Scientist: How does an antibody grip a surface crowded with carboxylates, with a few arginines, histidines and small hydrophobic patches among them? That is the problem at this site on bacterial thioredoxin.

The target is: MSIRATETGFNPEYSEDAPSFEDVSDQKGITIIEFGAPWCGHCQAAEPAVKAVLEAKSFPHTKVYDGKGKPLGRAFKVKLWPTLILLQDGLEIDRIVRPIHEDEVEDLIAQASN

The starting antibody Fv is: VH: QVQLQESGPGLVKPSETLSLTCTVSGFSVKGAYWHWVRQAPGKGLEWLGVIYKPMMTKYNTPFTSRLTISVDTSKNQFSLKLSSVTAADTAVYYCAREDGNALDHWGQGTLVTVSS VL: EIVLTQSPDFQSVTPKEKVTITCRASQSVLFYLHWYQQKPDQSPKLLIKHASELESGIPSRFSGSGSGTDFTLTINSLEAEDAATYYCQQNLSRPDTFGQGTKLEIK

Modelled complex:
């Protein structure tokens, strides 16, 4: 299974071509999944901090254009945008909702330590 | 129902360390961001700092050398230590929870007086 | 550091009047501007988040508007219990900052 909405480091665009929940669950290593929309004010406000932190990393960044009834966001019970979810070996370790500071994104990433 | 309660000495001598604890009930201290804010008598609110999920802190610039915020997950508490206090540190000290970008729950506040 | 300047500092008001309080930021805070009410000898209470989102349990006579640098808190029909000091707060940029406060008293 390919993860077509994914870039290493910082992913600049939300994509409707999202991986399935099974694809995500089979991913090994550290992955960041972000749910949102390009017209969302909170998503736009979060982007500078997310970019600054993630572009210095080598993690896959899957950036999903989310919406009502879309299966991946429903599988992760996403209620607000943006939501960033830290996965390790396909399992959710932690998440943040509507981050706007680099230190919030850095704190999320640090949960994966090692 | 989330509740926050400040505790600690109400009187601290100049040059000593002010130490306060915020006890959180009805919510895990791991699940949110935790702030300290103070208010000198008759004055406005002053943000002191925040701790994120016990790993990272940010402090207001005047306090970076004197302020420590920490968390004790086993007691569901977070704490403030402010060293080398002067009369200018006399204030009501509030702990507060940040959830959804705003300070949605506040403790009752505790007055700390710095006096000989 | 972003400075928030409220206007007026103090206002004596009559019940049932419409009251408007402004907050001006020294640089854009987008919509990351929140309003708090503090009654005498009480802790602050969140009224409005994200410029215009009314917090649960807050009476609908309170409303907020604005974005960028200019924000307004409105009380559409003042009640005696609304006598308090009102603070705006931004958290887009560290350090978080508060306005100097606006004190409302009943005539």

Colleague: Every structure and binding outcome here comes from a prediction model, not from measurement. Numbering runs sequentially along each chain, and each mutant is compared with the parent, the best design so far.

Scientist: What does heavy-chain M56R do? Met56, in CDR-H2, rests against the target's helical Asp103, Glu106 and Asp107.

Colleague: Predicted binding is weaker. Arginine looks complementary to those acids, but there is no reliable pose to explain the loss.

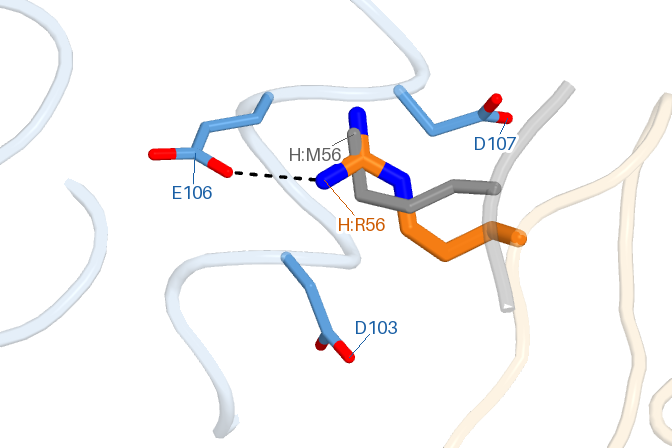
Heavy-chain M56R, with the old side chain gray, the new one orange, and target Asp103, Glu106 and Asp107 blue. Each close-up shows one of several predicted models, with close polar atoms joined by dashes; a bond that most other predictions lack is treated as absent in the text.

Scientist: And heavy-chain K53G? Lys53 forms a salt bridge with Asp94 on a target strand.

Colleague: Predicted affinity falls sharply. The geometry is uncertain, but glycine cannot supply that charge pair, which probably matters.

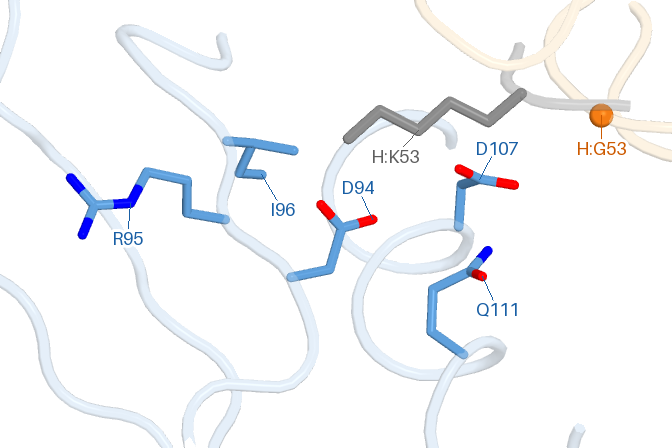
Heavy-chain K53G near target Asp94 and Asp107.

Scientist: In CDR-L3, light-chain Asn91 has a backbone hydrogen bond with target His101. What about N91W?

Colleague: This mutant is predicted to bind much more weakly. No dependable pose emerges; tryptophan may be too bulky here.

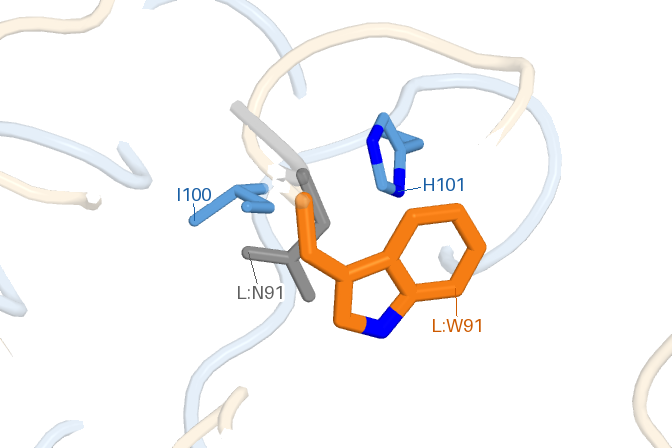
Light-chain N91W beside target Ile100 and His101.

Scientist: And light-chain N91T, at that same backbone contact?

Colleague: Predicted binding is much stronger, and this becomes the parent. The His101 bond persists, while light-chain Leu92 loses contact with target Ile100, so the contacts don't explain the gain. Perhaps the small, branched threonine steadies the loop.

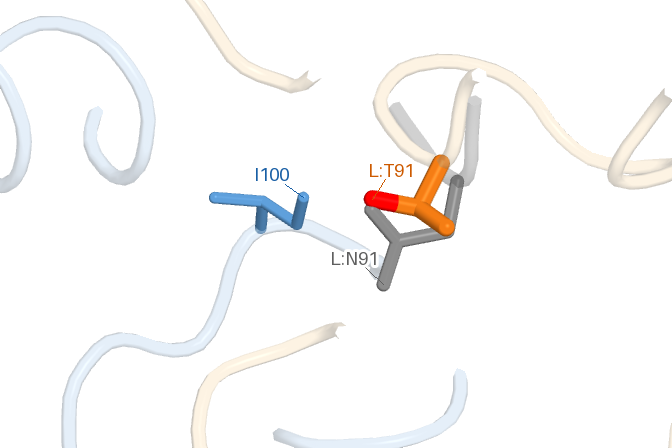
Light-chain N91T beside target Ile100.

Scientist: What if light-chain Thr91, with its bond to His101, undergoes T91D?

Colleague: Predicted affinity drops steeply, so threonine stays. Without a trustworthy structure, I can only suggest that partly burying a charge is costly here.

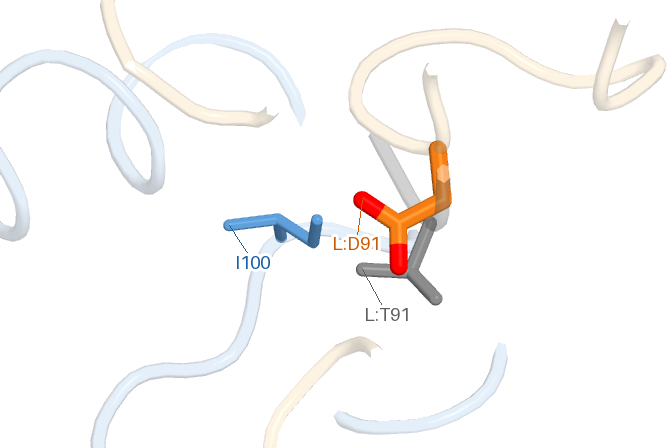
Light-chain T91D beside target Ile100.

Scientist: Heavy-chain Gly100, in CDR-H3, has no consistent target contact. How does G100D fare?

Colleague: It is predicted to improve binding and is carried forward. Asp100 forms a salt bridge with Arg98 on a target loop, which likely outweighs a lost contact between heavy-chain Pro54 and target Gln111.

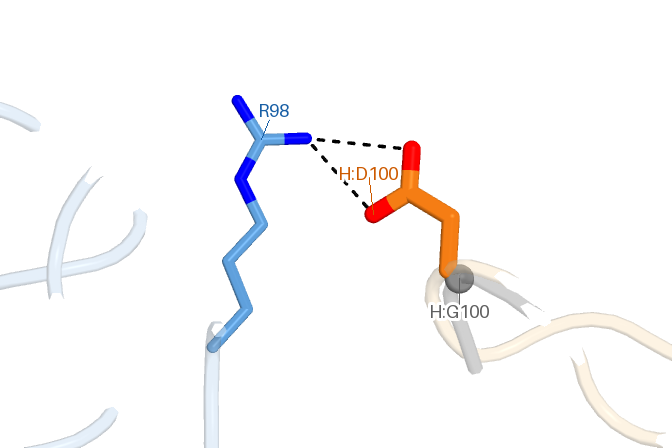
Heavy-chain G100D with target Arg98.

Scientist: In this parent, heavy-chain Met56 touches target Glu106 and Asp107, with a backbone hydrogen bond to the latter. What does M56R do here?

Colleague: Predicted affinity is essentially unchanged, and methionine stays. Arginine makes salt bridges with target Asp103 and Asp107, but heavy-chain Lys53 loses its bridge to Asp94 and heavy-chain Tyr52 leaves Asp107. The gains and losses may cancel.

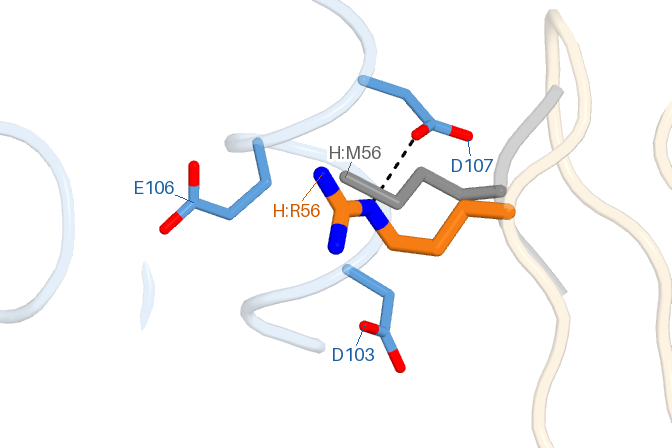
Heavy-chain M56R against target Asp103, Glu106 and Asp107.

Scientist: Heavy-chain Lys53 pairs with target Asp94 and now has a backbone hydrogen bond with Asp107 too. What about K53D?

Colleague: That is predicted to impair binding severely. The pose is unresolved, but an acid facing Asp94 would plausibly turn attraction into repulsion.

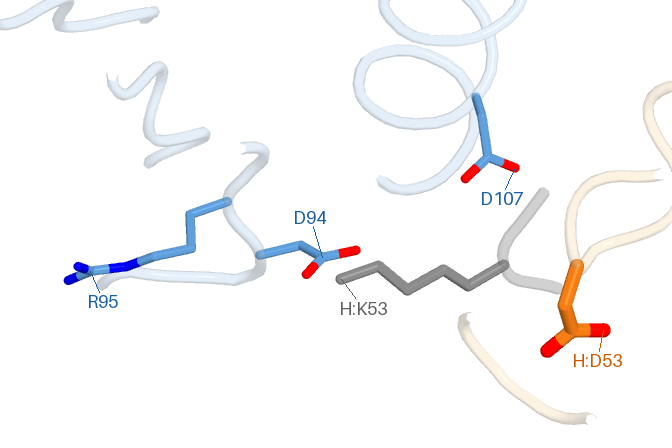
Heavy-chain K53D near target Asp94, Arg95 and Asp107.

Scientist: Heavy-chain Tyr52 lies across target Asp103, Glu104 and Asp107. What happens with Y52E?

Colleague: Predicted binding is far weaker, with no reliable placement. The mutation removes a broad ring and adds negative charge near acids, and either could hurt.

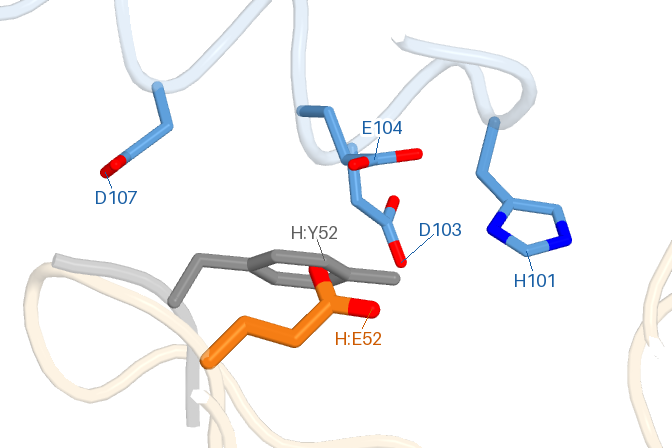
Heavy-chain Y52E near target Asp103, Glu104 and Asp107.

Scientist: And heavy-chain Y52F, against those same acids?

Colleague: Predicted affinity again falls a long way. Phenylalanine keeps only the Asp103 contact. Hydrogen bonds from heavy-chain Tyr33 to target Glu104 and from heavy-chain Met56 to target Asp107 disappear, although light-chain Arg94 gains one to target His101. The tyrosine hydroxyl may help seat the heavy-chain loops on the helix.

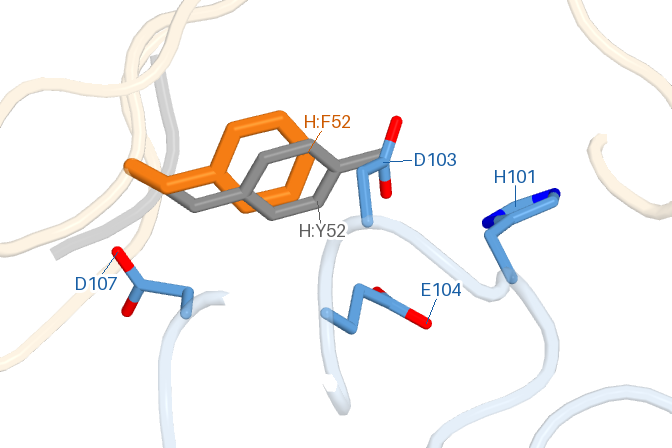
Heavy-chain Y52F near target His101, Asp103, Glu104 and Asp107.

Scientist: Light-chain Tyr32, in CDR-L1, hydrogen-bonds to target His42 and nestles against it, Ala45 and Ile100. What does Y32Q do?

Colleague: The mutant is predicted to bind far more weakly. Only the Ile100 contact survives, suggesting that a flexible amide cannot span this patch as the phenol ring does.

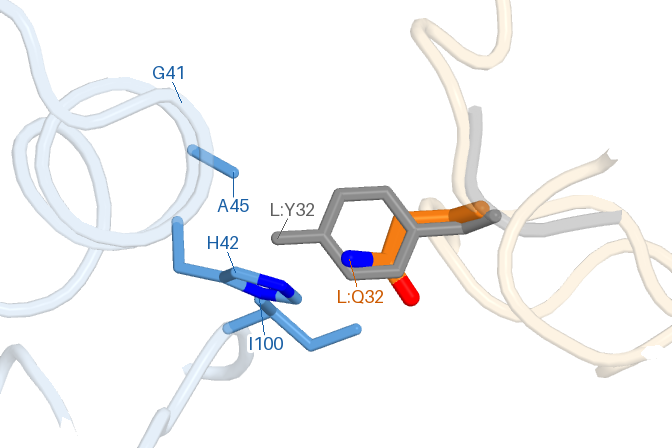
Light-chain Y32Q among target His42, Ala45 and Ile100.

Scientist: What about heavy-chain P54A? Pro54 has no stable contact with the target in this parent.

Colleague: Predicted affinity rises, making this the new parent. Ala54 touches target Asp107 and makes a backbone hydrogen bond with it. Unlike proline, alanine has a backbone NH to donate, which may explain the gain.

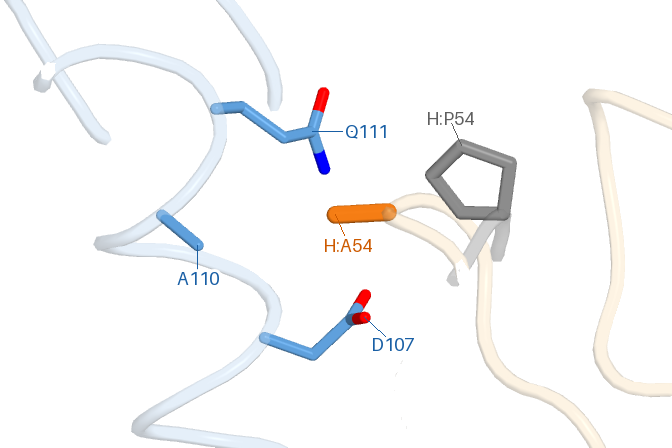
Heavy-chain P54A near target Asp107, Ala110 and Gln111.

Scientist: Heavy-chain Asp100 pairs with target Arg98. How does D100E compare?

Colleague: It is predicted to impair binding. The salt bridge remains, so the contacts give no clear reason; the longer side chain may cost more to hold in place.

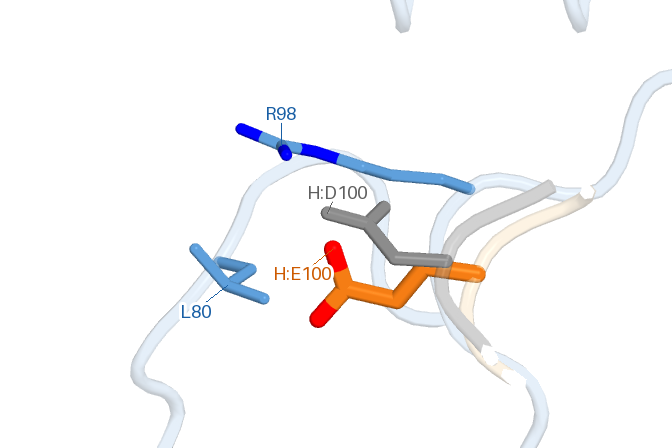
Heavy-chain D100E near target Leu80 and Arg98.

Scientist: Returning to light-chain Tyr32, against target His42, Ala45 and Ile100, what about Y32S?

Colleague: Predicted binding weakens. Serine only grazes Ile100, and heavy-chain Met56 loses its backbone bond with target Asp107. As with glutamine, losing the ring's reach seems the likely cause.

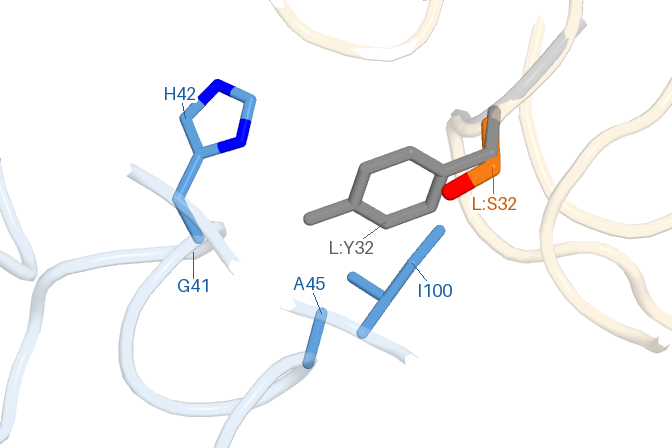
Light-chain Y32S among target His42, Ala45 and Ile100.

Scientist: Light-chain His50, in CDR-L2, also leans on target His42. And H50F?

Colleague: Predicted binding is about the same, so histidine stays. Phenylalanine keeps that contact, suggesting either ring serves, though heavy-chain Asn101 loses its hydrogen bond to the target's Arg98 backbone and light-chain Leu30 leaves target Ala45.

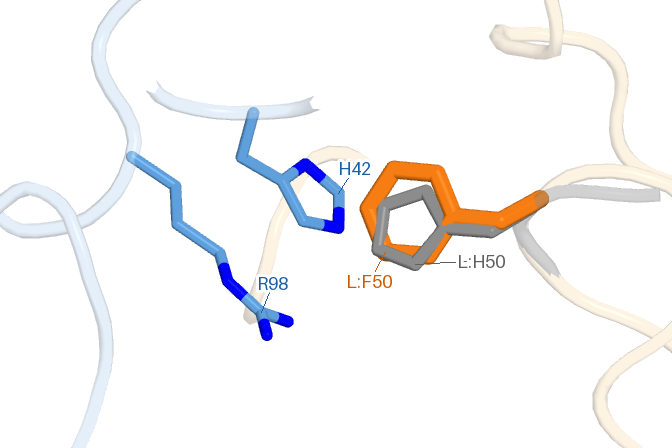
Light-chain H50F near target His42 and Arg98.

Scientist: What about heavy-chain K53E, where lysine still engages target Asp94 and Asp107?

Colleague: Predicted affinity falls. The backbone bond with Asp107 holds and heavy-chain Ala54 gains contact with target Gln111, but glutamate sits close to the like-charged Asp94. Together with glycine and aspartate, this points to a need for the positive charge.

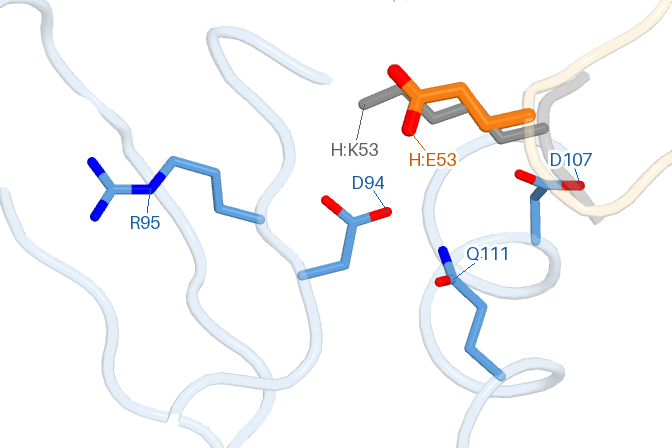
Heavy-chain K53E near target Asp94, Asp107 and Gln111.

Scientist: Which design ranks highest overall?

Colleague: The one combining light-chain N91T with heavy-chain G100D and P54A. It is predicted to bind much more tightly than the start, with a confidently modelled interface.

Its sequence is: VH: QVQLQESGPGLVKPSETLSLTCTVSGFSVKGAYWHWVRQAPGKGLEWLGVIYKAMMTKYNTPFTSRLTISVDTSKNQFSLKLSSVTAADTAVYYCAREDDNALDHWGQGTLVTVSS VL: EIVLTQSPDFQSVTPKEKVTITCRASQSVLFYLHWYQQKPDQSPKLLIKHASELESGIPSRFSGSGSGTDFTLTINSLEAEDAATYYCQQTLSRPDTFGQGTKLEIK

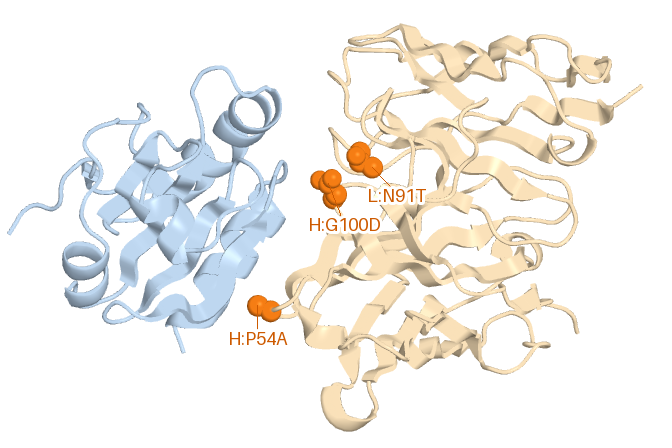
The final complex, with the target pale blue, the binder pale orange and the side chains that differ from the start as orange spheres.

Scientist: So what does this target want from a binder?

Colleague: The predictions favor locally matched charges: heavy-chain Lys53 for target Asp94, and heavy-chain Asp100, in preference to glutamate, for target Arg98. They favor tyrosine at heavy-chain 52, on the acidic helix, and at light-chain 32, across target His42, Ala45 and Ile100. Small neutral residues do best at the backbone contacts made by light-chain Thr91 with target His101 and heavy-chain Ala54 with target Asp107.

They argue against acids at heavy-chain 52 or 53, tryptophan or aspartate at light-chain 91, and trimming either tyrosine. Even on this acidic surface, extra salt bridges from heavy-chain 56 bring no predicted gain, so weigh each new contact against what is lost elsewhere.